# Side-chain swaps in a nanobody facing a phage protein

One glutamate, on an acidic loop of the target, touched all three binding loops (CDRs) of the starting nanobody. The target was a phage protein, or possibly one domain of it. All structures and binding effects here were computed rather than measured, and may be mistaken.

Target sequence: MKHKLLKIANDLNTLIIYSKENVECSFETGVCEDEVILFFHHYSDEYNTEVKNILFAEYHTSEALHDKFELAKKVIKGECLIDE

Starting nanobody: QVQLVESGGGLVQAGGSLRLSCAASGRISSKHNRGWFRQAPGKEREFVAAIIMRRGRTYYADSVKGRFTISRDNAKNTVYLQMNSLKPEDTAVYYCAARKPGIINRDQPSSYSYWGQGTQVTVSS

The two are predicted to dock like this:
């Protein structure tokens, strides 16, 4: 599981750093009690809270991690917002 | 081909009013926030007004605050710029623009992916 999260983190950070889109986002890696958690943050005045997050955790299924990863990619590309 | 179409420009006396319209079509929807920019001869394109289509929140350049009003009609996929108390300094080609979801810096032309062809506004003294 940690290997999948590492790949997600590396791929998203690459997209963020080399993005040509003017999108404000950040990426956090946390470790608590030997569990890895990743946070993708997207900042926009389009949200009432002015920020929304996508959480990637070791307890998520592979299907959920894939869907979350695809959503984060779309957000970085300016294709959609993070919906709740 | 053209996904943003401006209309309503023309010649007007100083102190007069004009209302510009910008109709969007194709892939541009209420997900795409809108802006108005203008360009006078020999000058760079400058920010006039912006609107967050989802929330209706508006922003203005200092030079037009209190005189210009941006508004939206999401059902018609259209934005408007009501220009009151016009001055000769407002003479320019006015451009409607749209930006992708989540793109910031609403006052920068580089933040906008779609542009209209422009409509001329001429304010005579």

Numbering runs sequentially along each chain, without an antibody scheme. The glutamate was the target's Glu46. The nanobody's CDR2 lay against it and the adjacent Asp45, while CDR3 also reached the target's Glu21, Asn22 and the stretch from Gly78 to Leu81. Every swap was made in the nanobody, and each mutant was compared with the template, the best design up to that point.

## R55Q and Y59H

The CDR2 mutant R55Q/Y59H was much less likely to bind, by the model. In the template, Arg55 packed against the target's Glu46 and hydrogen-bonded to its Asn48 and Asp45 backbone, while Tyr59 hydrogen-bonded to Asp45. No reliable pose emerged for the mutant. Losing a positive charge and shortening a donor beside an acidic loop may both have mattered.

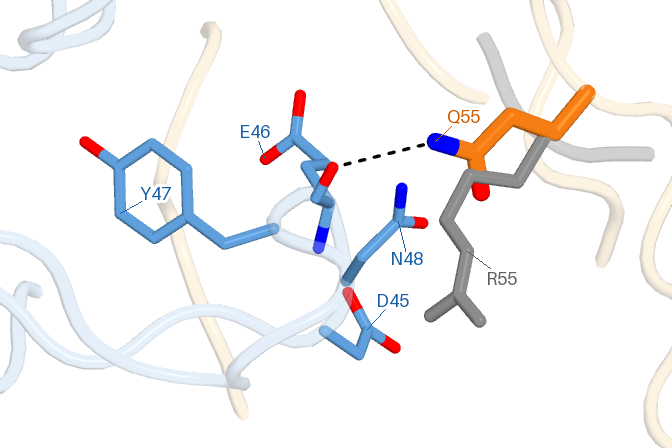
R55Q is shown near the target's Asp45, Glu46, Tyr47 and Asn48, with the old side chain gray, the new one orange and target residues blue. Only one of the repeated predictions is pictured each time, with dashes for its possible hydrogen bonds; the description keeps to bonds found in a majority of the models.

## K100N and I103Q

Swapping K100N and I103Q in CDR3 was predicted to destabilize the complex. Lys100 had formed a salt bridge with the target's Glu21, and Ile103 had packed against its Glu21 and Asn22. Two neutral amides would offer neither the charge nor the same nonpolar surface, although the pose was too uncertain to check this.

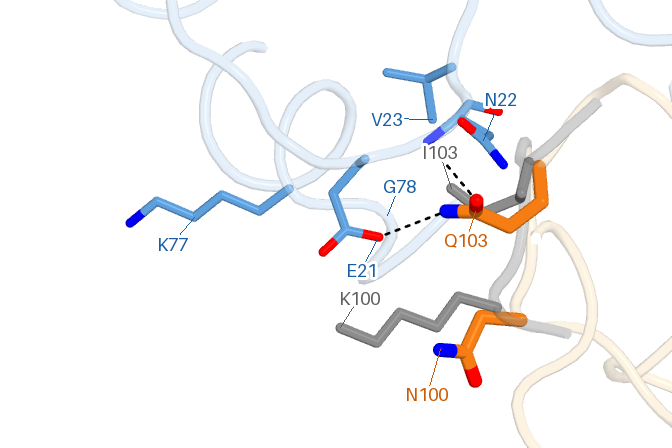
I103Q and K100N are shown with target residues Glu21, Asn22, Val23, Lys77 and Gly78.

## G102P and I103G

G102P with I103G came out far behind in the prediction. The backbone of CDR3's Gly102 had hydrogen-bonded to the target's Glu46. Proline lacks an amide hydrogen and restricts the backbone, while glycine at 103 removes a packing side chain. Either could explain why the model found no convincing placement.

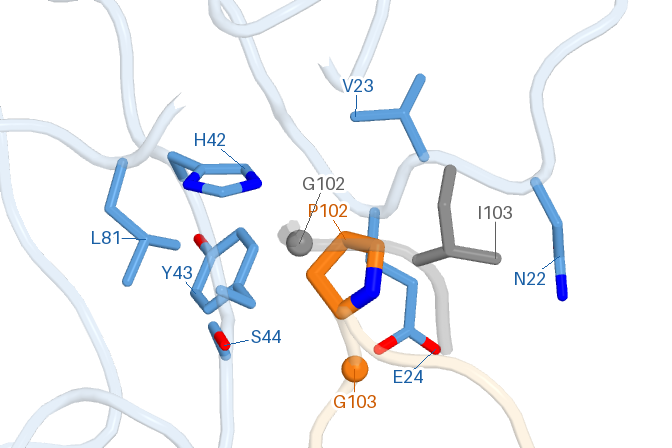
G102P and I103G are shown among the target's Asn22, Glu24, His42, Ser44 and Leu81.

## N105G

The single swap N105G was predicted to stabilize the complex, and this mutant became the template. CDR3 position 105 only grazed the target's Asn22, before and after. The gains lay nearby: Pro101 now packed against the target's Glu79, and Ile104 added a backbone hydrogen bond to its Asn22. Glycine's conformational freedom may have let the loop settle more closely.

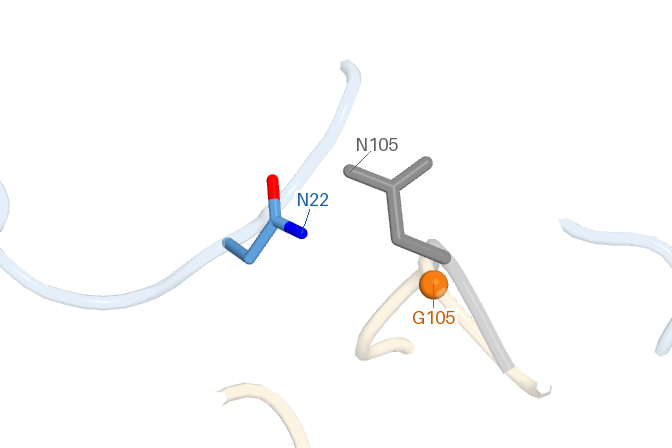
N105G is shown beside the target's Asn22.

## I52V, G102D and S111I

Together, I52V, G102D and S111I made binding much less likely, by the model, and gave no dependable pose. CDR2's Ile52 had packed against the target's Asp45 and Glu46. In CDR3, Gly102 had made backbone hydrogen bonds to the target's His42 and Glu46, and Ser111 had hydrogen-bonded to its Asn22. An aspartate near Glu46 might be repelled, but the other swaps also trimmed a packing group and removed a hydroxyl.

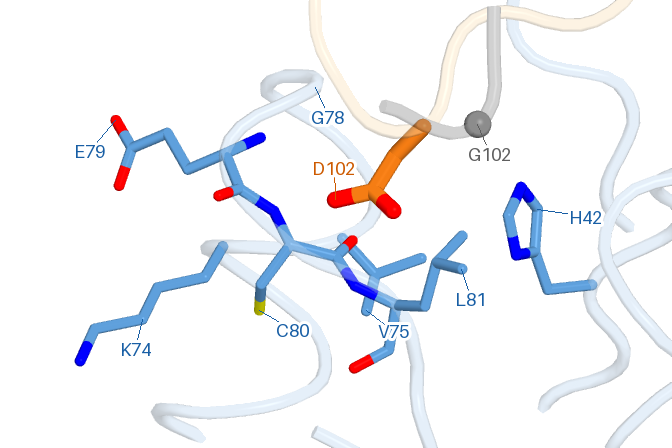
G102D, laid onto the template's pose, is shown with the target's His42, Val75 and Gly78 through Leu81.

## Y59S

Y59S in CDR2 came out behind in the prediction. Tyrosine had hydrogen-bonded to the target's Asp45, whereas serine made no lasting contact, presumably because its hydroxyl fell short. Ile52 and Arg55 also lost contacts with Asp45, and Arg54 left the target's Leu81, despite a new salt bridge from the nanobody's Arg99 to Asp45.

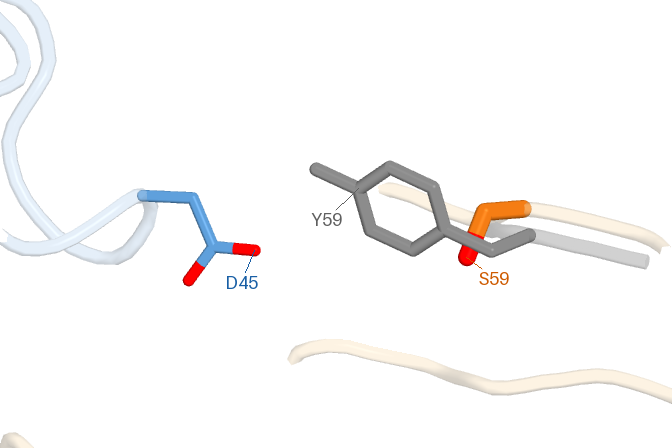
Y59S is shown with the target's Asp45.

## I103V, I104T and D107E

The CDR3 mutant I103V/I104T/D107E was less likely to bind, by the model. The smaller Val103 and Thr104 kept their contacts with the target's Asn22 but no longer packed against its Glu21 and Glu24, respectively. Pro101 gained packing on the target's Gly78, and position 107 had no stable contact with either side chain. No single swap could be blamed.

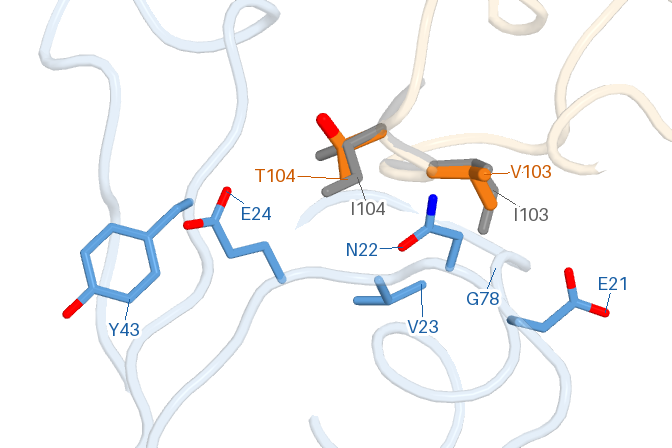
I104T and I103V are shown with the target's Glu21 through Glu24, Tyr43 and Gly78.

## N33R, Y59W and P101F

N33R, Y59W and P101F were together predicted to destabilize the complex severely. CDR1's Asn33 had hydrogen-bonded to the target's Glu46, Tyr59 had bonded to its Asp45, and Pro101 had rested on its Glu79, Cys80 and Leu81. All three replacements were bulkier, so crowding was plausible, but the model gave no trustworthy pose to inspect.

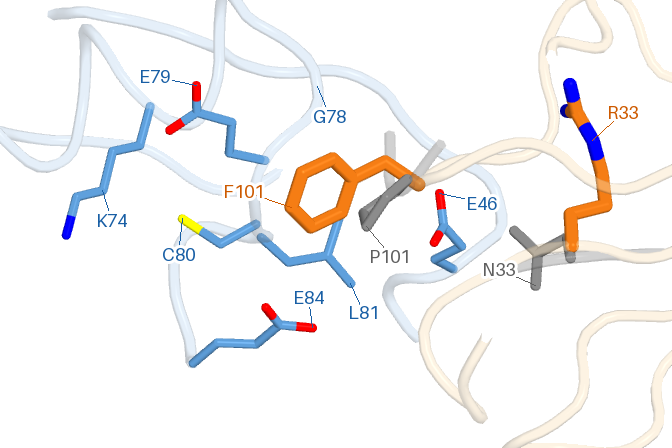
P101F and N33R, laid onto the template's pose, are shown with the target's Glu46, Gly78 through Leu81, and Glu84.

## R57K, Y59F and G105W

The prediction put R57K/Y59F/G105W far behind, with its placement unresolved. CDR2's Arg57 had formed a salt bridge with the target's Glu50, and lysine kept the charge with less reach. Phenylalanine lacked the hydroxyl that had met the target's Asp45, and tryptophan gave up glycine's flexibility. Any of these could have contributed.

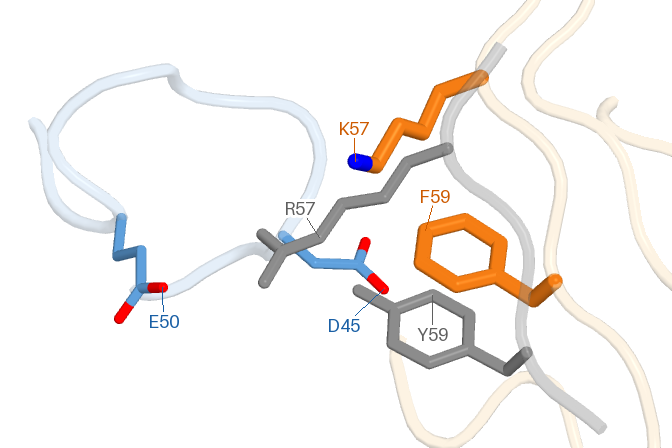
R57K and Y59F are shown with the target's Asp45 and Glu50.

## R55N, I103V and I104T

Combining R55N, I103V and I104T came out ahead in the prediction, and all three entered the template. Asn55 kept the hydrogen bond to the target's Asp45 backbone but gave up arginine's other contacts, while Arg57 gained a bond to that same backbone. Val103 and Thr104 again held the target's Asn22. That pair had come out behind alongside D107E, so its fate depended on the accompanying swap. The contacts did not clearly explain the gain.

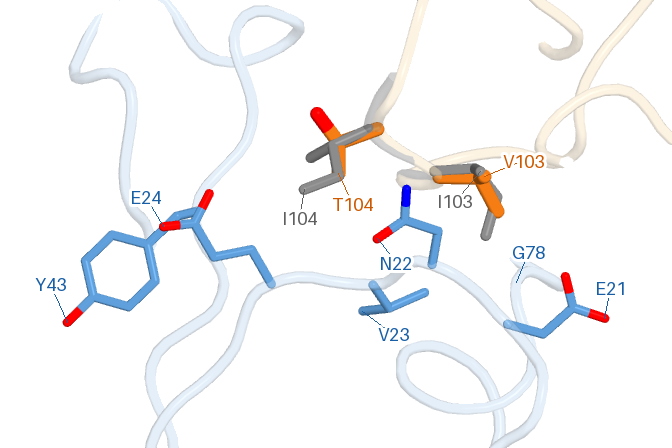
I103V and I104T are shown near the target's Glu21 through Glu24, Tyr43 and Gly78.

## I52F, R57Y and T104S

With I52F, R57Y and T104S, the nanobody was far less likely to bind, by the model, and could not be placed reliably. Phenylalanine may have crowded the spot where Ile52 met the target's Asp45 and Glu46. Tyrosine could not replace Arg57's salt bridge to the target's Glu50, and serine offered less surface than Thr104 to its Asn22.

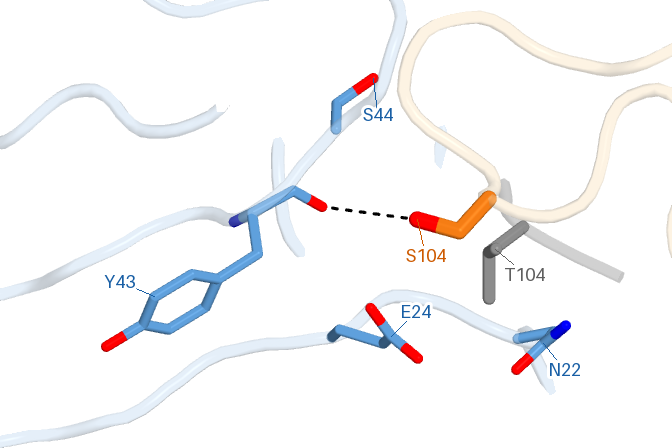
T104S is shown with the target's Asn22, Glu24, Tyr43 and Ser44.

## I52S, N55K and V103A

A large destabilization was predicted for I52S/N55K/V103A. Two swaps shrank side chains that had packed against the target, Ile52 on the acidic loop and Val103 on Asn22. The third replaced Asn55, which had bonded to the target's Asp45 backbone. Without a credible pose, their effects could not be separated.

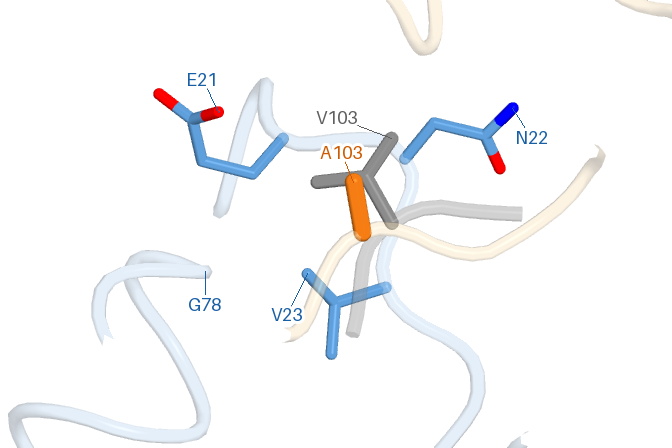
V103A is shown with the target's Glu21, Asn22, Val23 and Gly78.

## N33G, I52T and N55K

The mutant carrying N33G, I52T and N55K fell far behind in the prediction. Gly33 lost the hydrogen bond to the target's Glu46, and Lys55 traded the bond to its Asp45 backbone for packing on Asn48. Thr52 kept isoleucine's packing partners. Arg99 gained salt bridges to both acids, but Lys100, Gly102 and Thr104 each lost a contact, suggesting that the disturbance spread to CDR3.

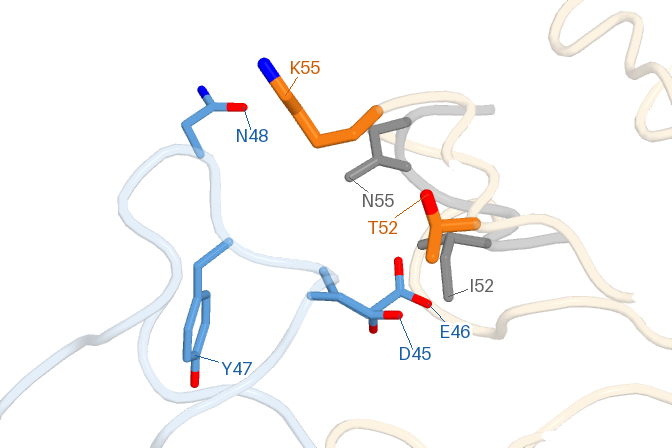
I52T and N55K are shown against the target's Asp45, Glu46, Tyr47 and Asn48.

## R54D

On its own, R54D was predicted to destabilize the complex greatly. CDR2's Arg54 had packed against the target's Glu46 and Leu81, whereas aspartate held no steady contact. Ile52 and Asn55 also let go of the target's Asp45, and Arg57 lost its bridge to the target's Glu50. A short, negative side chain was probably both out of reach and repelled by this acidic surface.

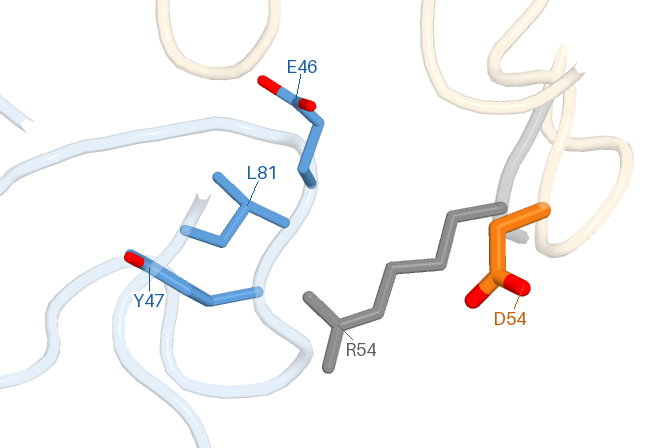
R54D is shown with the target's Glu46, Tyr47 and Leu81.

## R57Y and P101F

R57Y paired with P101F was less likely to bind, by the model. Tyr57 lost arginine's bonds to the target's Asp45 and Glu50, and Asn33 and Tyr59 lost their hydrogen bonds to the acidic loop. Phe101 kept proline's packing and added a backbone bond to the target's Gly78, while Arg54 gained salt bridges to its Glu46 and Glu84. The CDR2 losses may have outweighed these gains.

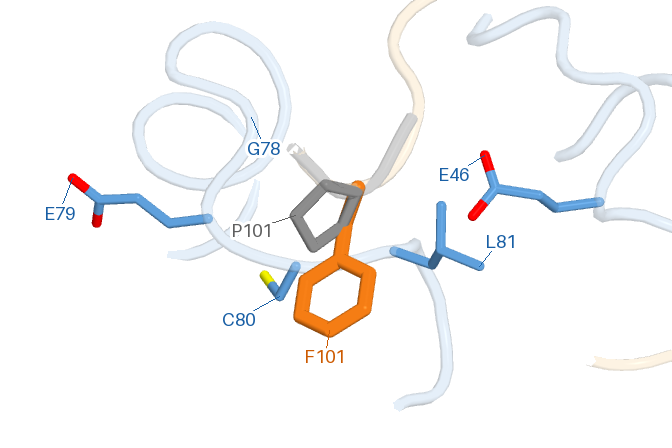
P101F is shown with the target's Glu46 and Gly78 through Leu81.

## N33L and D107E

The model favored N33L with D107E, predicting a more stable complex, and both were carried forward. Leu33 gave up the hydrogen bond to the target's Glu46, and neither new residue steadily touched the target. Instead, Arg54, Arg57 and Arg99 gained bonds to the target's Glu84, Asn48 and Asp45, respectively, while Ile52 and Asn55 left Asp45 and Arg57 left Glu50. The benefit seemed indirect and could not be assigned to either swap.

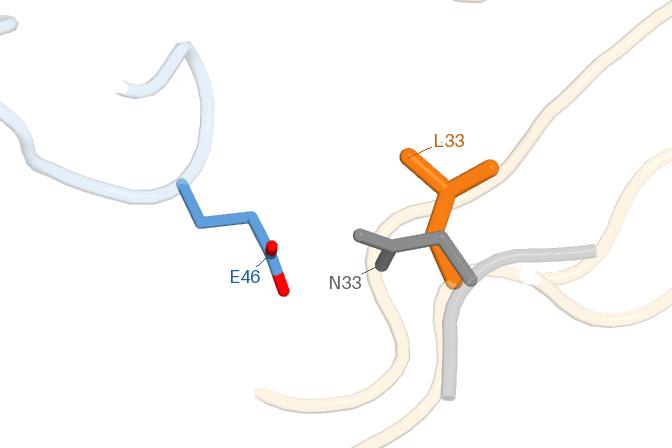
N33L is shown beside the target's Glu46.

## K100R

K100R in CDR3 came out behind in the prediction. Arginine kept the salt bridge to the target's Glu21 and the packing on its Gly78, and added hydrogen bonds to the backbone of its Lys77 and Gly78. Only the packing on Glu21 disappeared, so the contacts did not readily explain the decline.

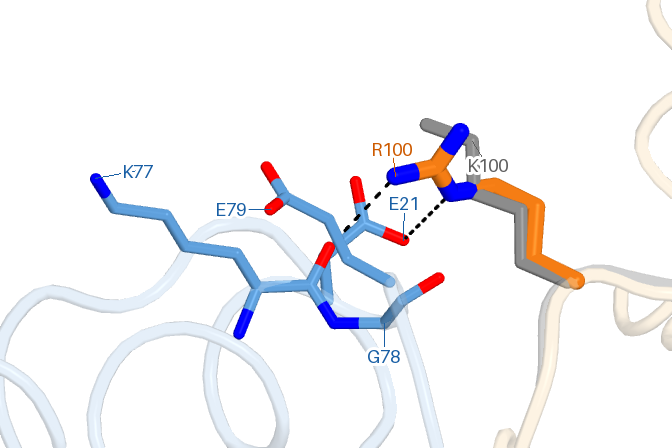
K100R is shown with the target's Glu21, Lys77, Gly78 and Glu79.

## The resulting nanobody

The best design carried N33L, R55N, I103V, I104T, N105G and D107E. It came out far ahead of the start in the prediction, with a moderately confident interface.

Final nanobody: QVQLVESGGGLVQAGGSLRLSCAASGRISSKHLRGWFRQAPGKEREFVAAIIMRNGRTYYADSVKGRFTISRDNAKNTVYLQMNSLKPEDTAVYYCAARKPGVTGREQPSSYSYWGQGTQVTVSS

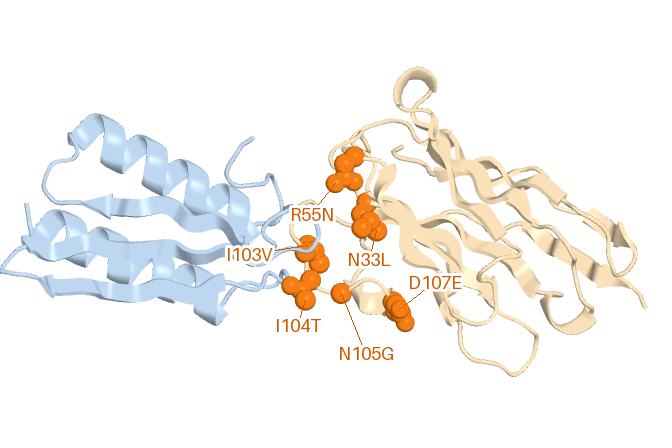
The whole final complex is shown with the target pale blue, the nanobody pale orange and side chains that differ from the start as orange spheres.

## What the target wants from a binder

The predictions favored long, positive side chains facing the target's acids. The nanobody's Arg54 paired with Glu46 and Glu84, Arg99 with Asp45 and Glu46, Arg106 with Asp45, and Lys100 with Glu21. Its Arg57 supplied hydrogen bonds to the target's Asn48 and Asp45 backbone.

They also favored a compact CDR3. Pro101 rested on the target's Gly78 through Cys80, Gly102 offered its backbone to the target's His42 and Glu46, and the branched Val103 and Thr104 held its Asn22, with a flexible glycine following at 105. In CDR2, Ile52 provided nonpolar packing against the target's Glu46.

The clearest swaps to avoid, by the model, were aspartate at 54, serine at 59 and arginine at 100, each tested alone. Mutants that replaced Ile52, Arg57 or Gly102 also fell behind, though always with other swaps present. Extra salt bridges or hydrogen bonds did not by themselves ensure a better prediction.